Designing a minibinder against a MerR family transcriptional regulator

What part of the target does the binder cover? It covers a patch made mostly of helix surface, with a few loop residues at its edge. Exposed tyrosines and other nonpolar side chains sit there among several lysines and arginines, with an aspartate close by. The target is a MerR family transcriptional regulator from Lactobacillus, and the sequence shown may be only one domain of it. The binder is a minibinder of 86 residues. The structures here are computed, not measured, and so is every verdict on binding, which reflects how well a structure prediction model rates the interface.

Target sequence: MKIAAFAKLVNISTDTLRYYEKIGLLHPQRNRNGYRDYTDADAALIKFITNLRHAQLKLPEVKQAVALYQSPKSNYCDKETLKLVTKKAQDCQQQAIFYTKMTKILAELKNKIEEEASIDEIENSLKQLGEL

Starting design: GKYLTKKQKKIVRKYAKDLEEIIEELLKTNFSSEELDEIEEKVDEYLQYFDDLDEEYEEEDQKDVNKAKKKLFIVIDLVIELKKKQ

Structure prediction before any mutation:
């Protein structure tokens, strides 16, 4: 699959795909004419990278995770990989706590608005939202 | 085609200037691996901005965008080369 069609398929710009190739995250094959020929494996890798980017991993962390992804049968995970995974698990847990609290406050605010609660009661819910 | 807003045009021109300054510093200064990683994060931010703009613009605005993107990829190539020397 050529770069333009692949970019549409994975919803990534051609500039970003070239960037990923230049920094070693992506290694598309070339056809006999020298054009890039993207595969289903490339699409799976882009999905993996995109999910890590949504989880706000920095580029060095993404590179480390991609290296692990491409070697899934390796029994060796070094101490740096364990540190990365441990740190990101903790970060995800803190985000989950934050969003759980936000959901509760928003549900209370929704109920107050539906019940035409006083301005003071609504302002208290807004104050709690700002204190998260 | 479309036109860049006044704000967008100002940002695109600022990024082109910032990228030119980064090119000059990369040619003159030794950088640590950590400093090169920080420049890569800036590259990622600039690239994200241009991806969000992903439109066809009228000739002058498109020239400004293309000029900034060209400098962006010069920075990318310089960082890659400098990392090989680490």
């Amino acid at each position: 699959m050529k770069i333009a069609a692949f970019a549409k398929l994975v919803n990534i710009s051609t500039d970003t795909l070239r960037y990923y190739e230049k920094i070693g995250l992506l290694h598309p094959q070339r056809n006999r004419n020298g054009y890039r020929d993207y595969t289903d494996a490339d699409a799976a890798l882009i999905k993996f990278i995109t999910n890590l980017r949504h989880a706000q991993l920095k580029l060095p962390e993404v590179k480390q995770a991609v290296a692990l992804y491409q070697s899934p049968k390796s029994n060796y995970c070094d101490k740096e990989t364990l540190k990365l995974v441990t740190k990101k698990a903790q970060d995800c847990q803190q985000q989950a706590i934050f969003y759980t609290k936000m959901t509760k406050i928003l549900a209370e605010l929704k109920n107050k608005i539906e019940e035409e609660a006083s301005i003071d009661e609504i302002e208290n819910s807004l104050k709690q939202l700002g204190e998260l | 085609g479309k036109y860049l807003t006044k704000k967008q045009k100002k940002i695109v021109r600022k990024y082109a200037k910032d990228l030119e300054e980064i090119i000059e510093e990369l040619l003159k200064t030794n950088f640590s691996s950590e400093e090169l990683d920080e420049i890569e994060e800036k590259v990622d931010e600039y690239l994200q901005y241009f991806d969000d703009l992903d439109e066809e613009y009228e000739e002058e605005d498109q020239k400004d965008v293309n000029k900034a993107k060209k400098k962006l990829f010069i920075v990318i190539d310089l960082v890659i080369e400098l990392k090989k020397k680490q």

How does the starting design sit on that patch? It uses its second and third helices. On helix 2, binder Glu40 forms a salt bridge with target Lys63, Asp44 forms one with Arg53, and Glu41 hydrogen-bonds to the backbone of Leu59. Val43 and Leu47 rest on Tyr19, and Leu47 also reaches Asp15 and Thr16. Asp51 hydrogen-bonds to Ser13 and Thr16. On helix 3, Lys69 pairs with target Asp15 and Asp77 with Lys22. Phe73 and Ile76 both cover Tyr19 and Lys22, Phe73 also meets Asp15, and Ile80 lies against Lys22. One blemish is binder Lys83, which sits near target Lys63 with the same charge.

What happens when Asp37→Asn, Glu40→Leu and Phe73→Tyr are made together on helices 2 and 3? This mutant is a far poorer predicted binder than the starting design, which remains the best design so far. Glu40 had paired with target Lys63, and Phe73 had covered Asp15, Tyr19 and Lys22; Asp37 had no steady contact. The model no longer places the new side chains with confidence. Leucine cannot replace the charge pairing of Glu40, which may be part of the loss, but the three changes are not separated.

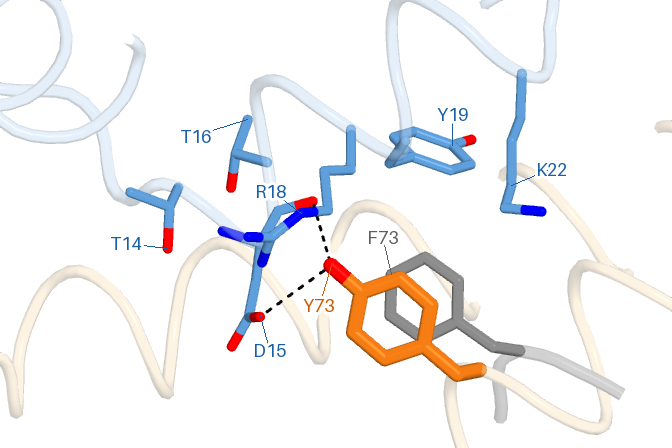
Close-up of Phe73→Tyr, with the old side chain in gray, the new one in orange and target residues Thr14, Asp15, Thr16, Arg18, Tyr19 and Lys22 in blue. The close-ups each come from a single predicted structure, whose polar contacts are dashed; the text goes by what most predictions agree on, which may be fewer bonds.

What if Glu40 is left alone, and the changes are Asp37→Leu and Phe73→Tyr? Predicted affinity is again much lower, and the best design so far stands. Asp37 touches nothing steadily to begin with, while Phe73 sits on Asp15, Tyr19 and Lys22. Tyrosine adds a polar hydroxyl to that ring, which may suit the spot less well, though the leucine could equally be at fault.

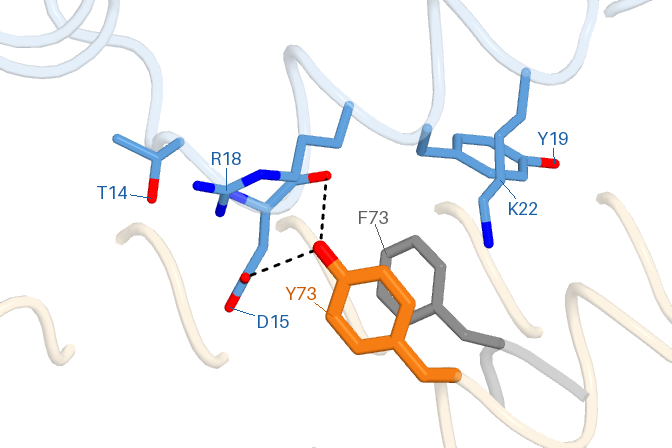
Close-up of Phe73→Tyr with target residues Thr14, Asp15, Arg18, Tyr19 and Lys22.

Can the binder do without several charges at once, through Glu41→Gln, Asp44→Asn and Lys69→Tyr? The combination is computed to be strongly unfavorable, and it is not kept. Before the changes, Glu41 hydrogen-bonds to the backbone of target Leu59, Asp44 pairs with Arg53, and Lys69 pairs with Asp15. All three replacements are uncharged, so the two salt bridges cannot form, a likely part of the cost. No single change can be blamed.

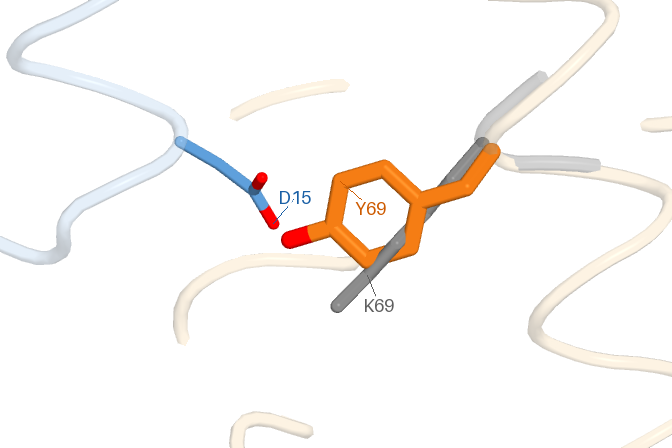
Close-up of Lys69→Tyr, laid onto the earlier design's pose, with target residue Asp15.

How does a nonpolar side chain do at position 69, with Lys69→Ile and Phe73→Tyr on neighboring turns of helix 3? This mutant is expected to reduce affinity by a wide margin, so the starting design still leads. Lys69 had held target Asp15 by opposite charge, and isoleucine has no charge to offer. That is a plausible reason, but Phe73 changes as well, and neither new side chain is confidently placed.

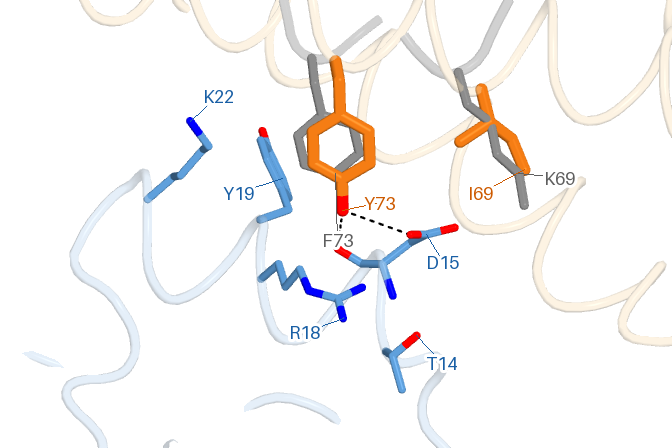
Close-up of Phe73→Tyr and Lys69→Ile with target residues Thr14, Asp15, Arg18, Tyr19 and Lys22.

What do Glu41→Leu on helix 2 and Ile76→Asn on helix 3 do as a pair? They give a poorer predicted binder, and both are dropped. Glu41 loses a side chain able to hydrogen-bond to the backbone of Leu59. Ile76 had lain against target Tyr19 and Lys22, and asparagine puts a polar group where a nonpolar one had been. Either could contribute.

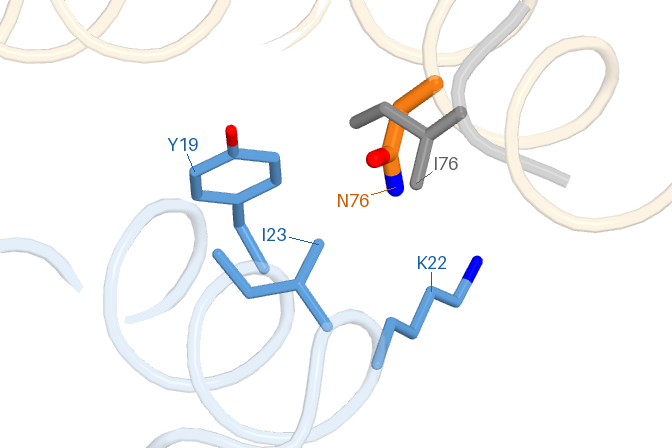
Close-up of Ile76→Asn with target residues Tyr19, Lys22 and Ile23.

Does position 44 accept a longer, neutral side chain, with Asp44→Gln made alongside Phe73→Tyr? Predicted affinity is lower, and the best design so far does not change. Asp44 had formed a salt bridge with target Arg53, which glutamine, being uncharged, cannot do. The tyrosine at 73 is present too, so the share of each remains open.

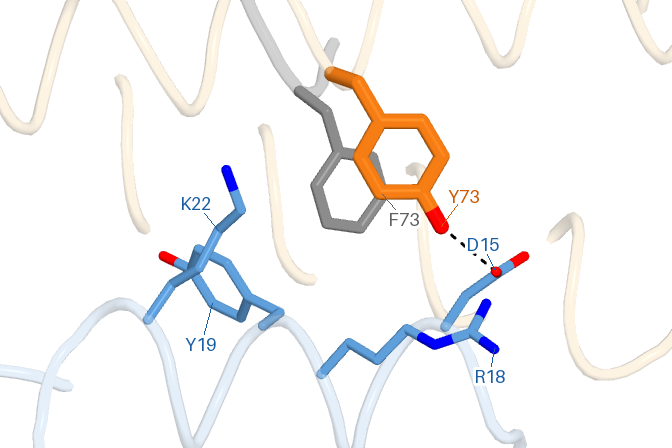
Close-up of Phe73→Tyr with target residues Asp15, Arg18, Tyr19 and Lys22.

What of two changes on helix 2, Asp37→Ile and Asp51→Gln? The prediction hardly moves, and with no gain to show, the mutant is not carried forward. Ile37 now touches target Pro60, a nonpolar partner. Gln51 gives up the hydrogen bonds to Ser13 and Thr16 but makes one to the backbone of Asn11 and rests on Ser13. Elsewhere Phe73 picks up Arg18, while Ile76 loses Lys22. The new contacts seem roughly to balance the old.

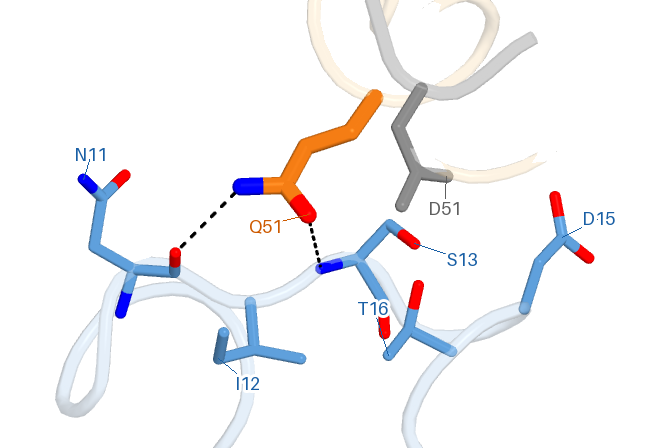
Close-up of Asp51→Gln with target residues Asn11, Ile12, Ser13, Asp15 and Thr16.

What does Phe73→Asn do by itself? It is computed to be unfavorable, and phenylalanine stays. Because nothing else changes, the loss belongs to this position. The aromatic ring had covered target Asp15, Tyr19 and Lys22; asparagine is smaller and polar, and probably cannot fill the same space.

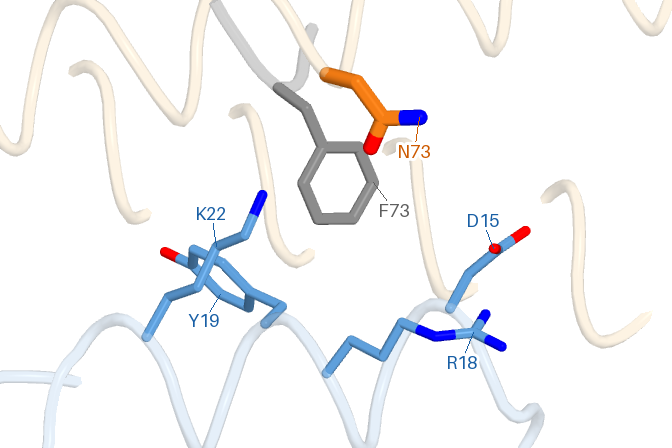
Close-up of Phe73→Asn with target residues Asp15, Arg18, Tyr19 and Lys22.

And Ile80→Val, a slight trim near the end of helix 3? Predicted affinity is higher, and Val80 joins the best design so far. Isoleucine had rested on target Lys22, whereas valine rests on Ile23. A nonpolar side chain meeting another may help, though so small a shift in contacts explains the gain only loosely.

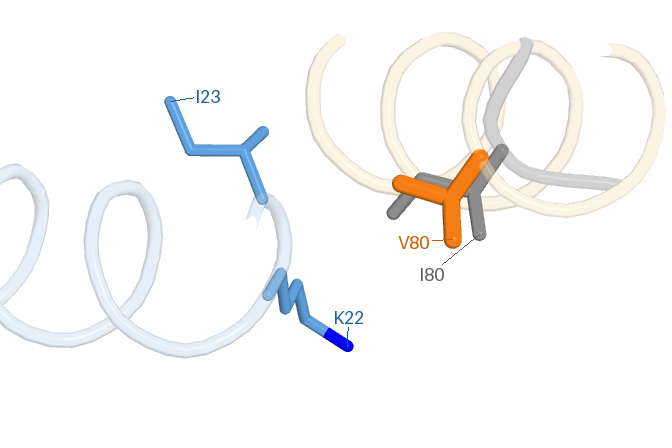
Close-up of Ile80→Val with target residues Lys22 and Ile23.

With Val80 in place, how do Asp37→Ile, Glu41→Asp and Phe73→Asn fare together? The result is a far poorer predicted binder, and none of the three is retained. In the current best, Glu41 makes only marginal contact with target Lys58, and Asp37 has no steady partner. Phe73, however, covers Asp15, Arg18, Tyr19 and Lys22. Losing that ring probably matters, as asparagine there is also unfavorable alone, but the other two changes may add to the damage.

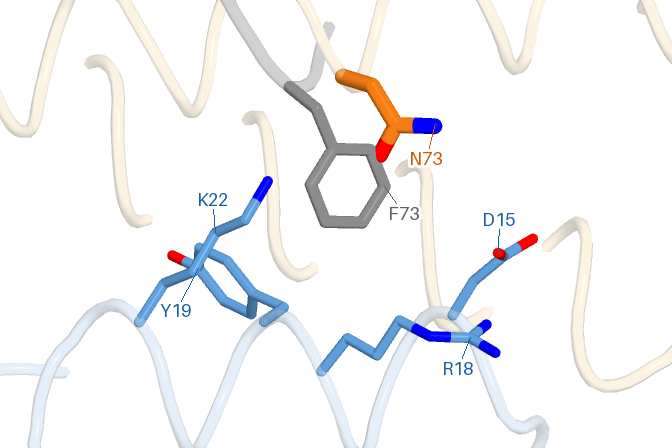
Close-up of Phe73→Asn with target residues Asp15, Arg18, Tyr19 and Lys22.

What if position 44 turns nonpolar and position 76 shrinks, through Asp44→Leu and Ile76→Ala? The pair is expected to enhance affinity by a large step, and both changes are carried forward. Asp44 gives up its salt bridge with target Arg53, but Leu44 now lies against Tyr19, Tyr20 and Leu59, and Glu41 takes over the pairing with Arg53. Ala76 still touches Tyr19 and Lys22. The likely gain is nonpolar contact without loss of a charge partner for Arg53, although the two changes are not tested apart.

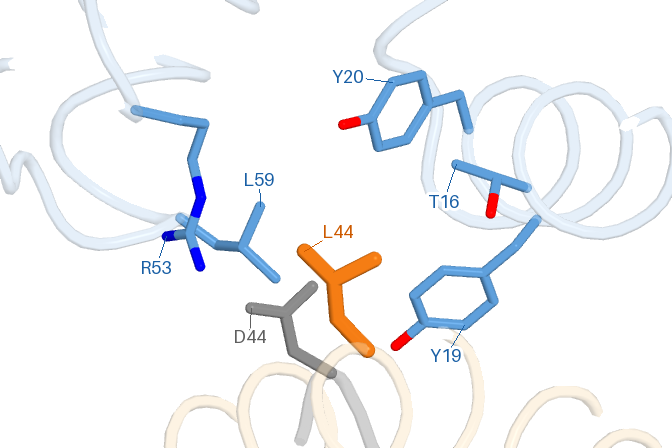
Close-up of Asp44→Leu with target residues Thr16, Tyr19, Tyr20, Arg53 and Leu59.

Is leucine's full size needed there, or will Leu44→Val do? Predicted affinity is lower with valine, and leucine remains. This change stands alone, so the effect is its own. Valine still reaches target Tyr19 and Leu59 but loses Tyr20, which fits its shorter side chain.

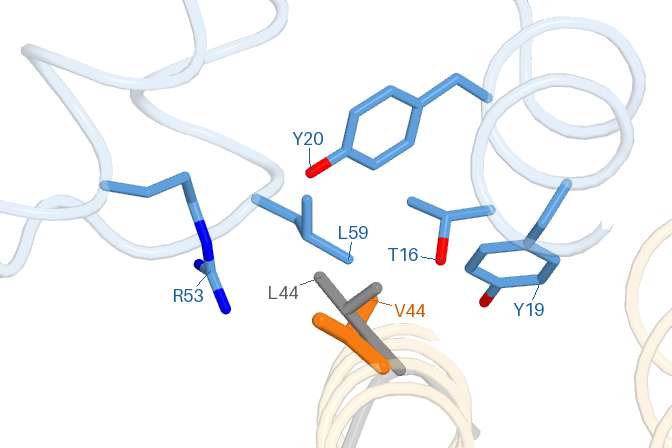
Close-up of Leu44→Val with target residues Thr16, Tyr19, Tyr20, Arg53 and Leu59.

What comes of an aromatic residue at 40, with Glu40→Phe, Phe73→Tyr and Asp77→Glu? This triple mutant is computed to be highly unfavorable and goes no further. Glu40 had paired with target Lys63, and phenylalanine lacks the charge to do so. Asp77 had paired with Lys22; glutamate keeps the charge but is longer. The lost pairing at 40 is a reasonable suspect, not an isolated cause.

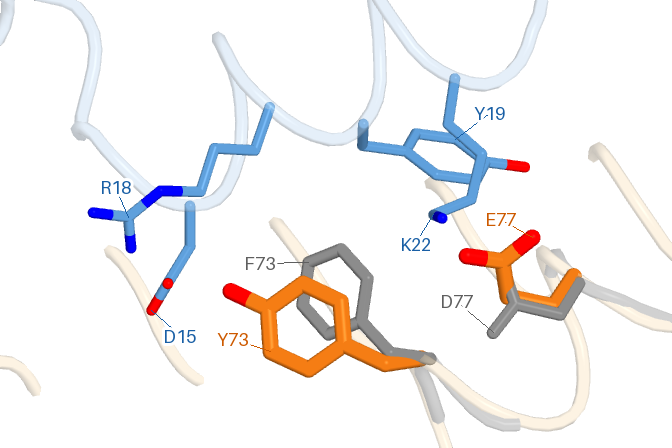
Close-up of Phe73→Tyr and Asp77→Glu, laid onto the earlier design's pose, with target residues Asp15, Arg18, Tyr19 and Lys22.

Can helix 2 take Val43→Lys together with Asp51→Ala? Predicted affinity falls steeply, and the best design so far is unchanged. Val43 had rested on target Tyr19, and Asp51 had hydrogen-bonded to Ser13 and Thr16. Lysine brings positive charge to a patch already rich in it, which may be unwelcome, but this mutant alone cannot tell that from the loss of Asp51.

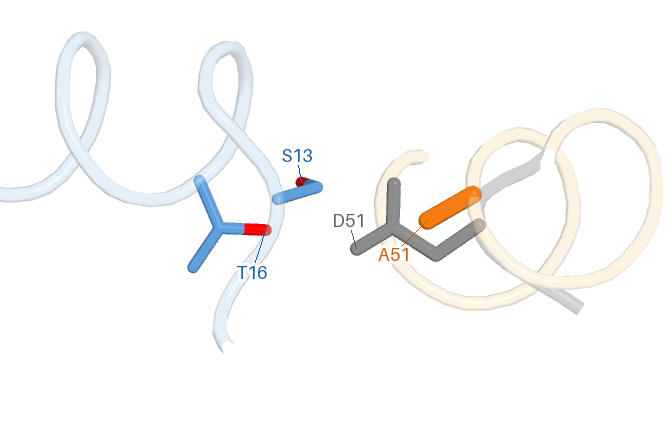
Close-up of Asp51→Ala, laid onto the earlier design's pose, with target residues Ser13 and Thr16.

What if Asp51→Ala comes instead with Val43→Leu and Ala16→Ile? This version is a better predicted binder, and all three changes are adopted. Leu43 keeps the contact with target Tyr19 using a larger nonpolar side chain, while Ala51 scarcely meets Ser13 and its hydrogen bonds are gone. Position 16, on helix 1, has no steady target contact before or after. The larger side chain at 43 may help, but the contacts do not settle which change earns the gain.

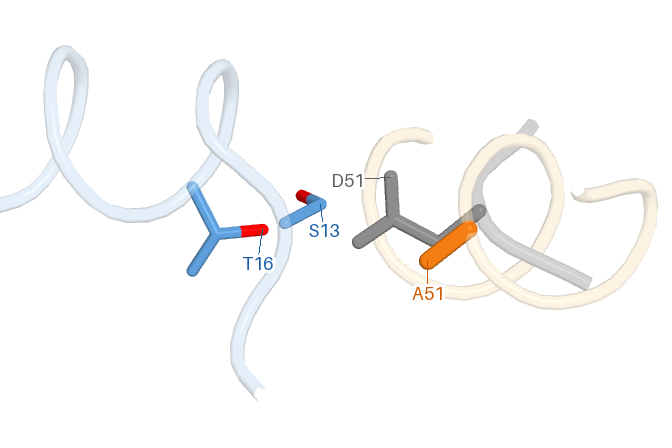
Close-up of Asp51→Ala with target residues Ser13 and Thr16.

How do Glu40→Gln, Asp54→Ser and Ala68→Leu behave together? They make a poorer predicted binder, and the glutamate, aspartate and alanine all stay. Gln40 retains the hydrogen bond from its backbone to target Tyr19, but being neutral it loses the salt bridge with Lys63. Ser54 only grazes Thr14 and Asp15, and Leu68 finds no steady partner. The missing charge pair is a likely contributor; Phe73 also loses its contact with Asp15.

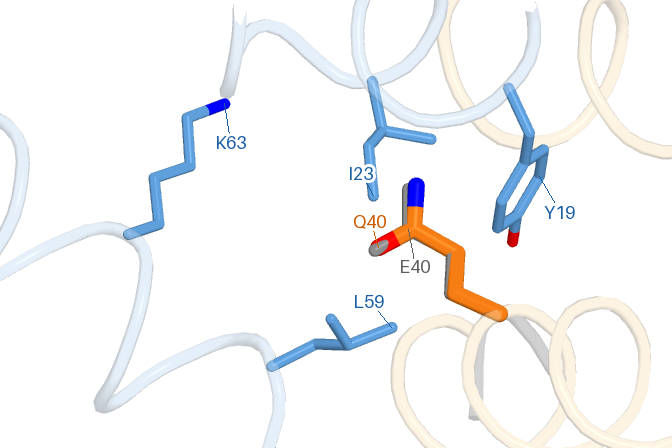
Close-up of Glu40→Gln with target residues Tyr19, Ile23, Leu59 and Lys63.

Which design comes out best overall? It is the one carrying Ala16→Ile, Val43→Leu, Asp44→Leu, Asp51→Ala, Ile76→Ala and Ile80→Val, and its predicted affinity is far higher than that of the starting design.

Final design: GKYLTKKQKKIVRKYIKDLEEIIEELLKTNFSSEELDEIEEKLLEYLQYFADLDEEYEEEDQKDVNKAKKKLFIVADLVVELKKKQ

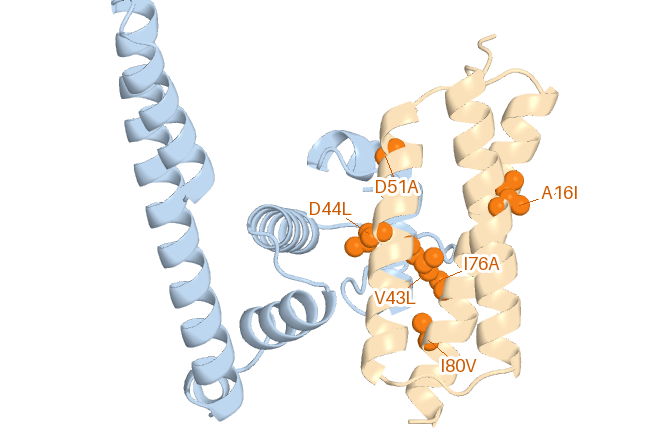
The whole final complex, with the target in pale blue, the binder in pale orange and the side chains that differ from the start as orange spheres.

What, then, does this target want from a binder? The predictions favor a nonpolar center ringed by well-matched charges. At the center, position 44 wants leucine, which meets target Tyr19, Tyr20 and Leu59; valine is poorer there, and the neutral polar residues appear only in losing combinations. Leu43 and Leu47 add nonpolar contact with Tyr19. Position 73 wants phenylalanine: asparagine is unfavorable by itself, and tyrosine appears only in mutants that lose, always with other changes, so the case against it is suggestive. Small nonpolar residues serve at 76 and 80, with valine at 80 favored on its own evidence and alanine at 76 only as part of a pair.

Around that center, the predictions favor keeping acidic residues at 40, 41 and 77, facing target Lys63, Arg53 and Lys22, and lysine at 69, facing Asp15. Every replacement tried at these four positions sits in a losing mutant, though never alone. Asp51 seems dispensable, since alanine is part of a winning combination. What to avoid is neutralizing those charge pairs, putting a polar side chain in place of Phe73, or adding positive charge near the target's lysines and arginines. The last caution is the least certain: it rests on one combined mutant and on Lys83, which still sits near Lys63 and has not been varied.